# Designing a two-helix minibinder against Bacteroidales hypoxanthine phosphoribosyltransferase

A phenylalanine in a short strand near the start of the target chain is the landmark of this site: an aromatic side chain that a binder can cover. Around it lie oily neighbors, a patch of acidic loop residues and a lysine near the chain's end. The target is hypoxanthine phosphoribosyltransferase from Bacteroidales, possibly one domain of it, an enzyme that recycles purine bases into nucleotides.

Target sequence: MKRIQINSFIFEEIISSKQIEERVSEVARQINSEYQGKKPIFIPVLNGSFMFASNLIQQIDIPLEISFVKLKSYQGMESKGYIDEVSGLDVNITNRHVIIVEDIVESGLTTRYLMDKLSKYHPTSIQIATFLYKPQKLKEENHPLKYICFSIKDEFVVGYGLDLDGYYRNLNSVYQLVK

Starting binder, 65 residues: MTKEEIEEIMKALEIIADVLMDELEELENDPNGDPELIDFVKEIIFKIIRIYFKLKREKERLENQ

The landmark is target Phe9. Ile6, Leu164 and Leu177 supply the oily surroundings, Phe156 a second aromatic ring, Asp154, Glu155 and Asp165 the negative charge, and Lys179 the positive charge. The binder covered them with two helices, called helix 1 and helix 2 below.

Nothing here was measured in a laboratory; the structures and the effects on binding are all computational predictions. Each candidate was made from the reference, the best design so far, and became the new reference only if it was predicted to be better.

## 1. Asp18Lys, Phe53Met and Arg57Lys

On helix 1, binder Asp18 formed a salt bridge with target Lys179. On helix 2, Phe53 covered target Ile6, Asn7, Phe9 and Leu164, and Arg57 paired with Asp165 through a salt bridge and a hydrogen bond to its backbone. All three were replaced together.

The candidate was inferior by the score, and the reference stayed unchanged. Lys18 turned to target Ser8, and Lys57 kept both links to Asp165 while also touching Tyr167. Met53 reached only Ile6 and Leu164. The loss of an aromatic side chain there probably contributed, though the three effects cannot be separated.

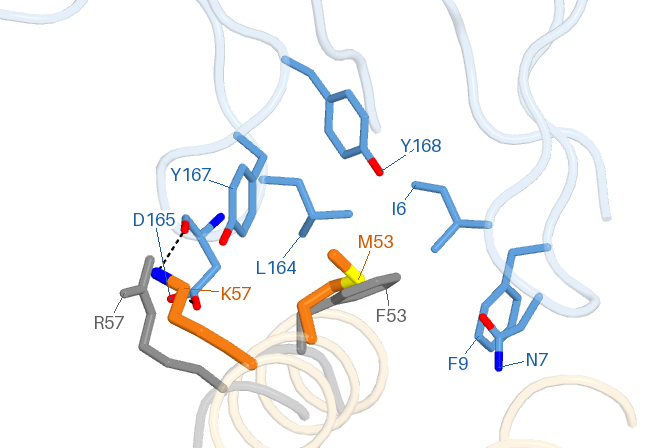
Phe53Met and Arg57Lys near target Phe9, Leu164 and Asp165, with the old side chains gray, the new ones orange and the target's residues blue. Dashes in these pictures mark polar contacts in a single prediction; a bond that most other predictions lack is treated as absent in the text.

## 2. Asp39Ser and Phe46Glu

Both positions are on helix 2. Binder Asp39 sat close to target Asp154, negative facing negative. Phe46 lay against target Asp154, Glu155 and Phe156.

This pair was expected to enhance affinity, and both replacements entered the reference. Ser39 formed a hydrogen bond with Asp154, while Glu46 kept contact with Phe156 alone. Elsewhere, binder Glu14 gained a hydrogen bond to target Ser8, and Arg50 gained one to the backbone of Asp163. Relief of the charge clash at 39 is a likely benefit; the share due to Glu46 is unknown.

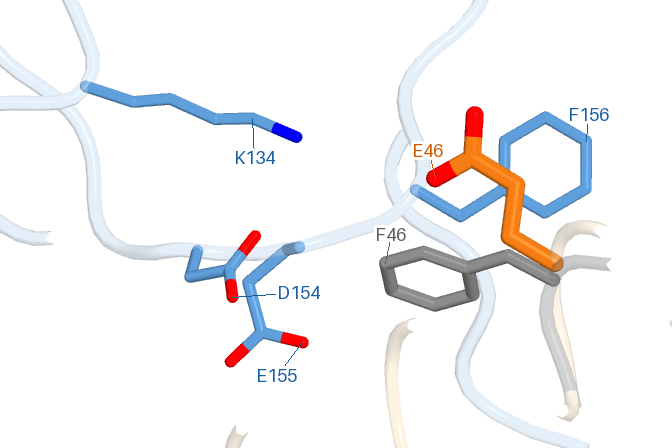
Phe46Glu beside target Asp154, Glu155 and Phe156.

## 3. Met21Phe and Arg57Gly

Binder Met21, on helix 1, rested against target Phe9, Leu177 and Lys179. Arg57 still held Asp165 by a salt bridge and a backbone-directed hydrogen bond.

A loss in affinity was predicted, so neither replacement was kept. Phe21 touched the same three target residues as methionine had, but Gly57 made no lasting contact, and the hydrogen bond between Glu14 and Ser8 disappeared. Glycine has no side chain with which to pair with Asp165, which may account for part of the loss.

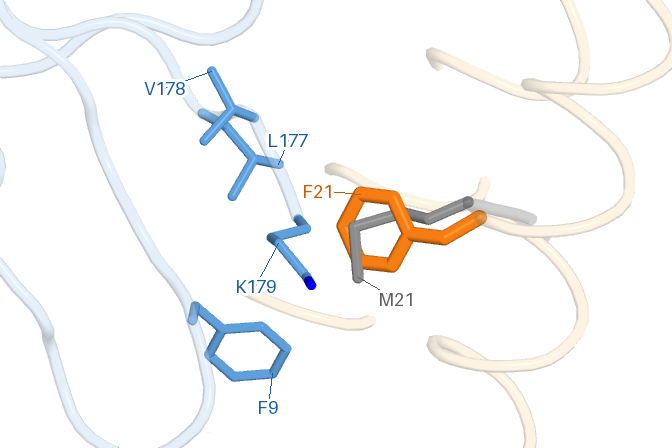
Met21Phe near target Phe9, Leu177 and Lys179.

## 4. Leu24Asp and Tyr52Asn

Binder Leu24, on helix 1, had no steady contact with the target. Tyr52, on helix 2, lay against target Asn7 and Phe9.

The candidate was superior by the score and became the reference, with Asp24 and Asn52 in place. Asn52 still touched Phe9 and formed a hydrogen bond to Asn7 through its own backbone. Binder Phe53 moved its contacts from Asn7 and Phe9 toward Asp165 and Tyr167, Lys42 now touched Asp154, and Arg57 lost its hydrogen bond to the backbone of Asp165. Asp24 came near Glu155, a like charge that would not itself be expected to help. The contacts do not show which replacement mattered.

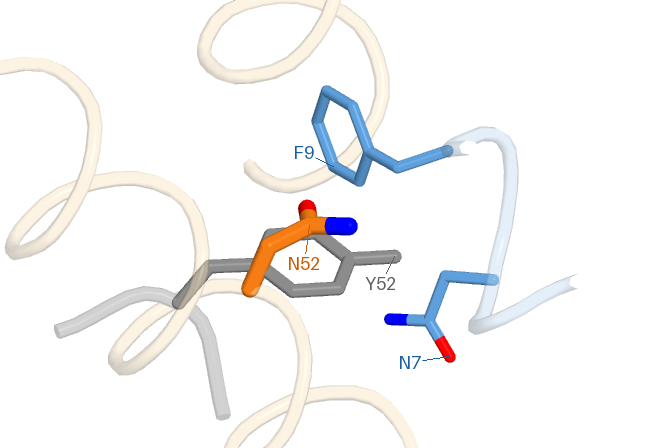
Tyr52Asn beside target Asn7 and Phe9.

## 5. Ile49Phe and Phe53Lys

Two neighbors on the binding face of helix 2 were changed. Binder Ile49 filled the space among target Phe9, Phe156 and Leu177. Phe53 covered Ile6, Leu164, Asp165, Tyr167 and Tyr168.

The pair was computed to be strongly unfavorable, and the reference stood. The model could not place this variant reliably on the target, so no new contacts can be described. A plausible cause is the charged lysine put where an aromatic side chain had met a largely oily surface, but the larger side chain at 49 may also have contributed.

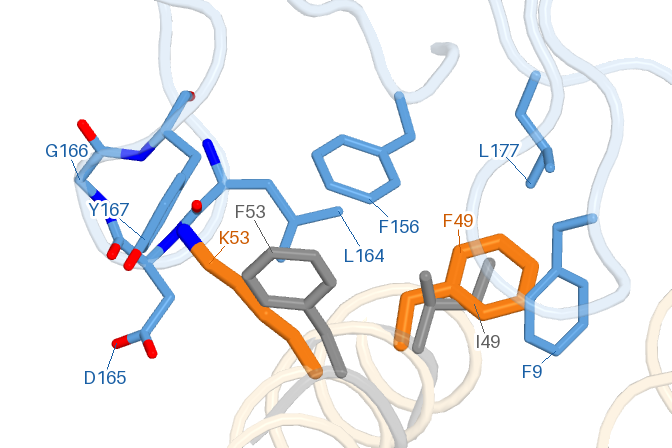
Ile49Phe and Phe53Lys laid onto the earlier design's pose, near target Phe9, Phe156, Leu164 and Leu177.

## 6. Glu14His, Met21Tyr and Glu46Phe

Binder Glu14, on helix 1, held target Ser8 by a hydrogen bond and also touched Phe9. Met21 lay over Phe9, Leu177 and Lys179. Glu46, on helix 2, rested on Phe156.

A large loss was predicted, and none of the three was carried forward. His14 kept the hydrogen bond to Ser8 but not the contact with Phe9. Tyr21 also lost Phe9, while Phe46 touched Glu155 and Phe156. Ile49 gained Leu164, Asn52 gained a side-chain hydrogen bond to Asn7, and Arg50 lost its bond to the backbone of Asp163. These mixed changes do not explain so large a drop.

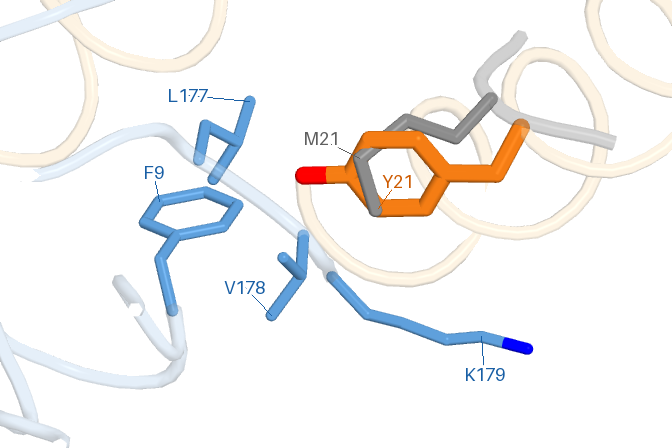
Met21Tyr near target Phe9, Leu177 and Lys179.

## 7. Glu14Ala and Phe53Met

Glu14 again offered its hydrogen bond to target Ser8 and its contact with Phe9. Phe53 spanned target Ile6, Leu164, Asp165, Tyr167 and Tyr168.

By the score this candidate was inferior, and the reference was retained. Ala14 only grazed Ser8 and Phe9, and Met53 no longer reached Ile6 or Tyr168. Asn52 lost its backbone hydrogen bond to Asn7. New salt bridges from binder Asp18 and Asp22 to Lys179 did not make up the difference. Alanine's small, nonpolar side chain cannot replace glutamate's hydrogen bond, a likely part of the cost.

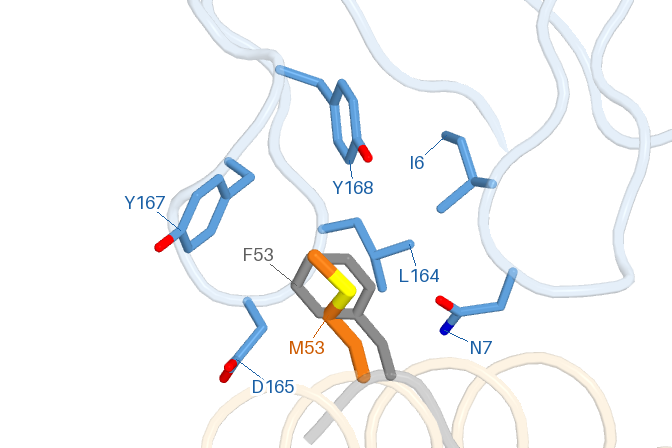
Phe53Met near target Ile6, Leu164, Tyr167 and Tyr168.

## 8. Lys42Glu, Ile45Leu and Phe53Tyr

All three positions are on helix 2. Binder Lys42 touched target Asp154 and made a salt bridge with Glu155. Ile45 just brushed Leu177, and Phe53 held its broad contact with Ile6, Leu164, Asp165, Tyr167 and Tyr168.

The combination was expected to reduce affinity greatly, and it was set aside. Tyr53 kept every one of phenylalanine's contacts, and Leu45 settled against Leu177. Glu42 found a salt bridge with Lys179, but now faced Glu155 with the same charge. That reversal is the likeliest cause visible in the contacts, although tyrosine's added polarity cannot be cleared.

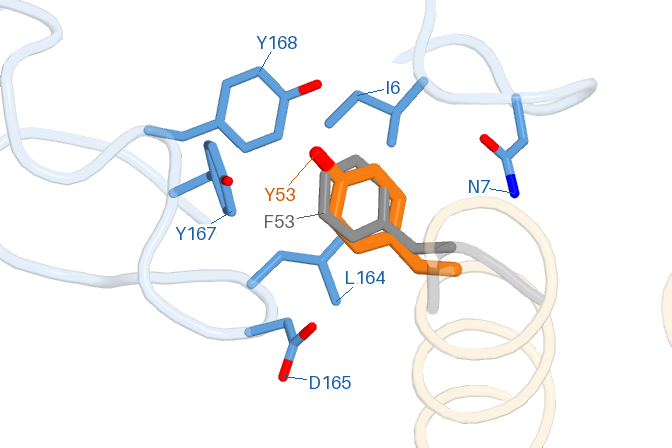
Phe53Tyr near target Ile6, Leu164, Tyr167 and Tyr168.

## 9. Asn52Gln and Lys54His

On helix 2, binder Asn52 gave target Asn7 a backbone hydrogen bond and touched Phe9. Lys54 contacted Asp165 and formed a salt bridge with it.

The result was a predicted loss, leaving the reference as before. Gln52 bonded to Asn7 through its side chain but gave up Phe9, and His54 scarcely met Asp165. Binder Glu43 did gain a salt bridge with target Lys137. Histidine is less often charged than lysine, so weaker pairing with Asp165 is a reasonable explanation, though not an isolated one.

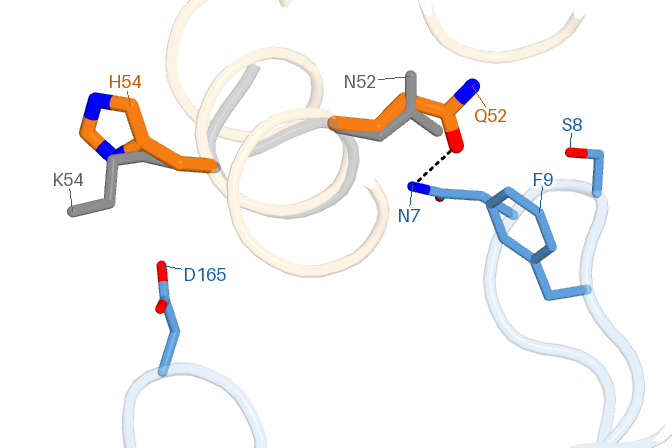
Asn52Gln and Lys54His near target Asn7, Phe9 and Asp165.

## 10. Ile49Asp and Asn52Gln

Binder Ile49 remained lodged against target Phe9, Phe156 and Leu177. Asn52 made the same backbone hydrogen bond to Asn7 and contact with Phe9 as before.

This candidate was far inferior by the score, and the reference did not change. Its position on the target could not be predicted with confidence, so its contacts are unknown. Aspartate brings a negative charge to a place surrounded by oily and aromatic target residues, which probably explains much of the drop.

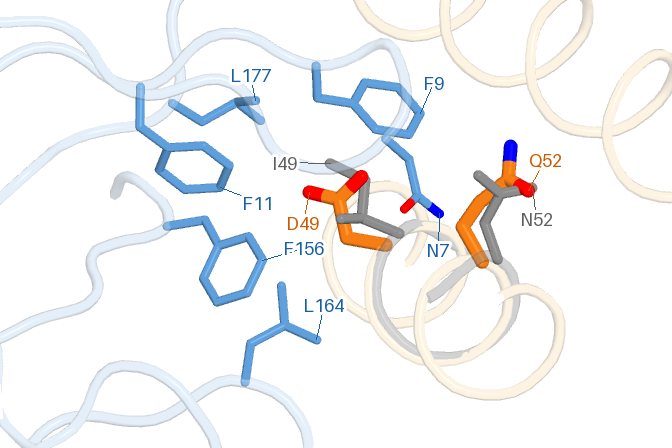
Ile49Asp and Asn52Gln laid onto the earlier design's pose, near target Asn7, Phe9, Phe156 and Leu177.

## 11. Glu28Tyr, Ser39Gly and Ile49Trp

Binder Glu28, on helix 1, lay near the like-charged target Glu155. Ser39 had only faint contact with Lys137 and Asp154. Ile49 still met Phe9, Phe156 and Leu177.

Together the replacements were computed to be highly unfavorable, and none was adopted. No dependable placement on the target emerged. Tryptophan is oily like isoleucine but much larger, so poor fit at 49 is a sensible suspicion; the other two changes could have added to it.

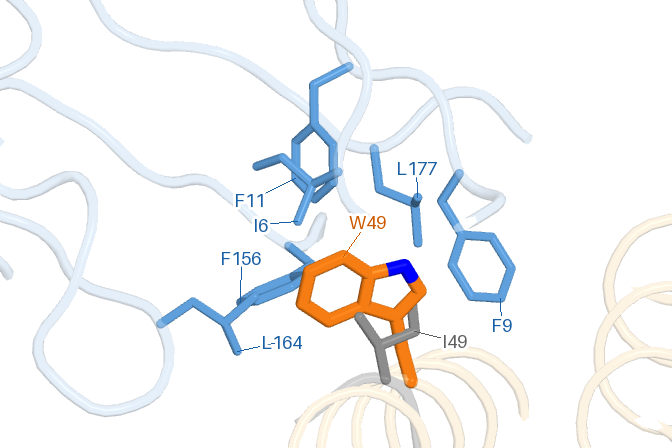
Ile49Trp near target Phe9, Phe156, Leu164 and Leu177.

## 12. Ile45Phe and Arg50Gln

Binder Ile45 barely reached target Leu177. Arg50, also on helix 2, covered Phe156 and gave a hydrogen bond to the backbone of Asp163.

A severe loss was predicted, and the reference kept both original residues. Phe45 made firmer contact with Leu177, Ile49 added Leu164, and Arg57 formed a hydrogen bond with Tyr167. Gln50, however, touched only Leu164. Its shorter, uncharged side chain gave up both of arginine's former contacts, a likely contributor.

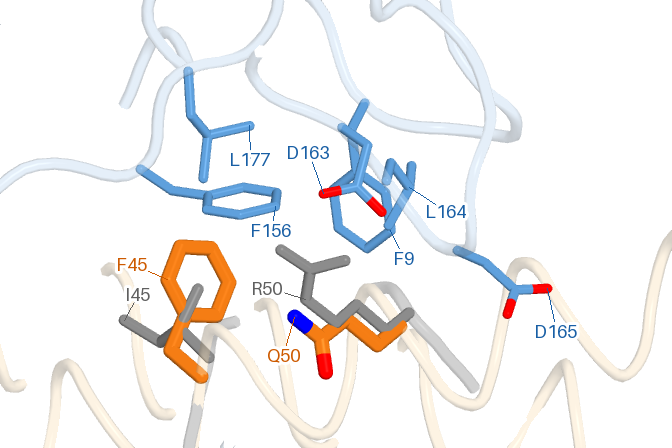
Arg50Gln and Ile45Phe near target Phe156, Asp163, Leu164 and Leu177.

## 13. Asp18Asn, Glu25Ile and Ile44Glu

Binder Asp18 now had only slight contact with target Phe9. Glu25, also on helix 1, and Ile44, on helix 2, had no steady target contact.

The trio was expected to enhance affinity, and all three replacements joined the reference. Ile25 now touched Lys179, as did Asp24, and Glu43 formed a salt bridge with Lys137. Asn18 and Glu44 made no lasting contact. Arg57 lost its salt bridge with Asp165, so that link was not essential to the gain. The new contacts around the two target lysines may have helped, but no single replacement can be credited.

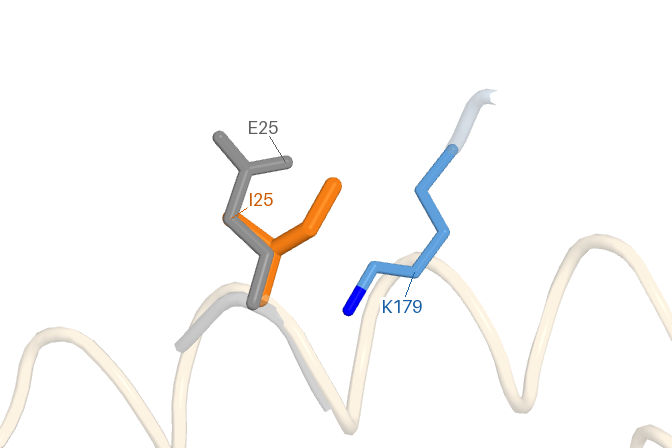
Glu25Ile beside target Lys179.

## 14. Ile49Trp and Lys54Met

Tryptophan was placed at 49 with a different partner. Binder Ile49 was still in contact with target Phe9, Phe156 and Leu177, and Lys54 lay against Asp165.

The candidate was far inferior by the score, and the reference was unaltered. As with the earlier tryptophan, the model gave no trustworthy placement. Excess size at 49 fits both results, while methionine also removed a positive charge from beside Asp165.

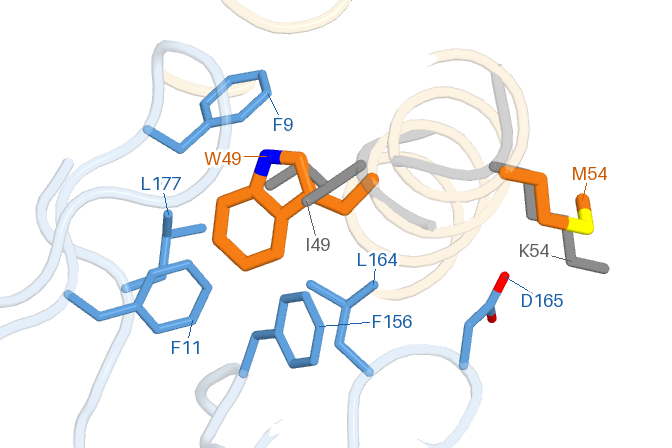
Ile49Trp and Lys54Met laid onto the earlier design's pose, near target Phe9, Phe156, Asp165 and Leu177.

## 15. Glu28Pro and Lys54Asn

Binder Glu28 remained near target Glu155, and Lys54 remained against Asp165.

A large loss in affinity was predicted, so both original residues stayed. Pro28 made no steady contact. Asn54 formed a hydrogen bond with Asp165 but lacked the positive charge that suits this acidic neighbor. On helix 1, Met21 and Asp24 both lost contact with Lys179. The charge lost at 54 may have mattered, but the effect of proline cannot be separated from it.

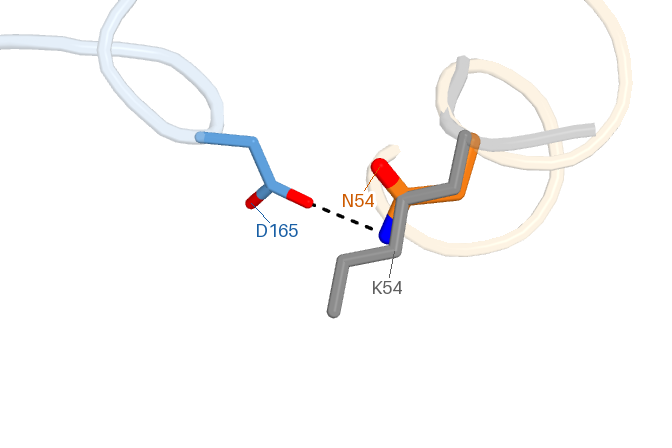
Lys54Asn beside target Asp165.

## 16. Ile25Lys and Glu44Leu

Binder Ile25 touched target Lys179, whereas Glu44 had no steady partner.

The score was essentially unchanged, and the reference was kept as it was. Lys25 still touched Lys179, and Leu44 remained without a target contact. The similar contacts fit the flat result, although two opposing effects could have canceled.

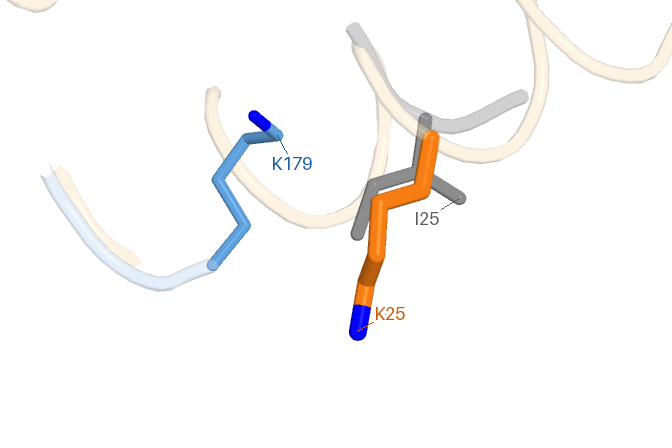
Ile25Lys beside target Lys179.

## 17. Met10Glu, Lys42Met and Lys54Tyr

Binder Met10, on helix 1, barely met target Asn7. Lys42 made a salt bridge with Glu155 and a hydrogen bond to the backbone of Asp154, despite lying near the like-charged Lys179. Lys54 lay against Asp165.

These replacements were computed to be strongly unfavorable and were not kept. Glu10 met Asn7 as faintly as methionine had. Met42 touched Glu155 and Phe156 without a salt bridge, and Tyr54 hardly reached Asp165. Losing two positive charges beside acidic target residues is the likeliest reason.

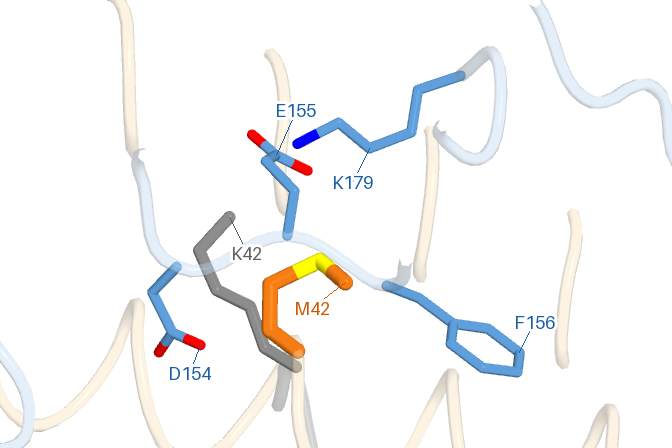
Lys42Met near target Asp154, Glu155, Phe156 and Lys179.

## 18. Glu14Asp and Asp24Leu

On helix 1, binder Glu14 touched target Ser8 and formed a hydrogen bond with it. Asp24 paired with Lys179 in a salt bridge, though it also lay near Glu155.

A large predicted loss followed, and the reference stood. Asp14 kept the hydrogen bond but lost the closer contact, and Leu24 touched Lys179 without a salt bridge. Arg57 regained its salt bridge with Asp165, which did not rescue the candidate. Leucine's lack of charge opposite Lys179 is a likely factor.

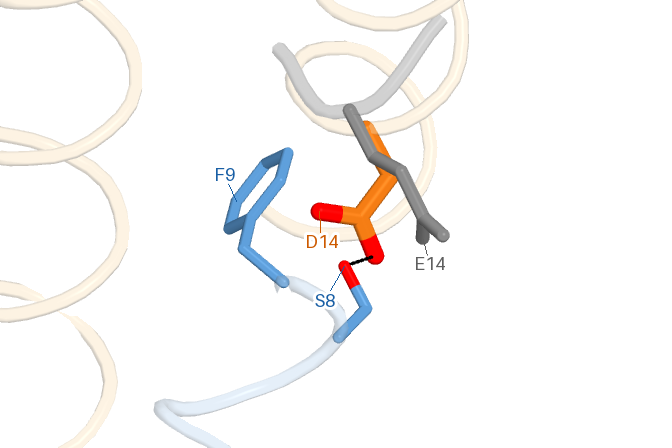
Glu14Asp near target Ser8 and Phe9.

## The best design

The best design was the reference set by candidate 13. It carried Asp18Asn, Leu24Asp, Glu25Ile, Asp39Ser, Ile44Glu, Phe46Glu and Tyr52Asn, and was predicted to be far superior to the start.

Final binder: MTKEEIEEIMKALEIIANVLMDEDIELENDPNGDPELISFVKEEIEKIIRINFKLKREKERLENQ

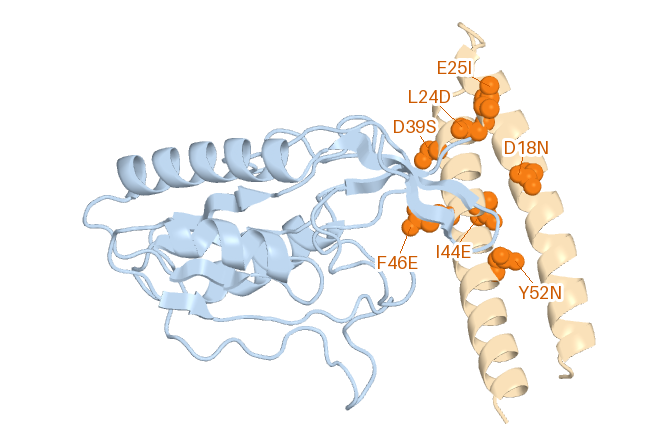
The whole final complex, with the target pale blue, the binder pale orange and the side chains that differ from the start shown as orange spheres.

## What this target wants from a binder

The predictions favor an oily core on helix 2. Position 49 should stay isoleucine, in contact with target Phe9, Phe156 and Leu177: phenylalanine, tryptophan and aspartate all came with large losses, though always alongside other changes. Position 53 should stay phenylalanine. Methionine, lysine and tyrosine all appeared in losing candidates, and tyrosine's case shows that keeping the contacts did not ensure a good score. On helix 1, methionine at 21 was never bettered by phenylalanine or tyrosine.

Around that core, charge should complement the target. Lysine at 42 suits Asp154 and Glu155, and lysine at 54 suits Asp165. Arginine at 50 is favored near Phe156 and Asp163, on the evidence of one paired change. Aspartate at 24 suits Lys179, and glutamate at 14 suits Ser8. Serine at 39 seems preferable to a negative charge facing Asp154.

Some positions allow more freedom. Isoleucine and lysine at 25 scored alike, in a paired change. Position 52 favored asparagine over tyrosine or glutamine, again only in combinations. The salt bridge from Arg57 to Asp165 appears dispensable, although lysine and glycine at 57 both came with losses.

The things to avoid are charge or excess bulk at 49, loss of the aromatic side chain at 53, and loss of positive charge beside the acidic loops. Most replacements were tested together, so these are preferences of the model, best checked one change at a time.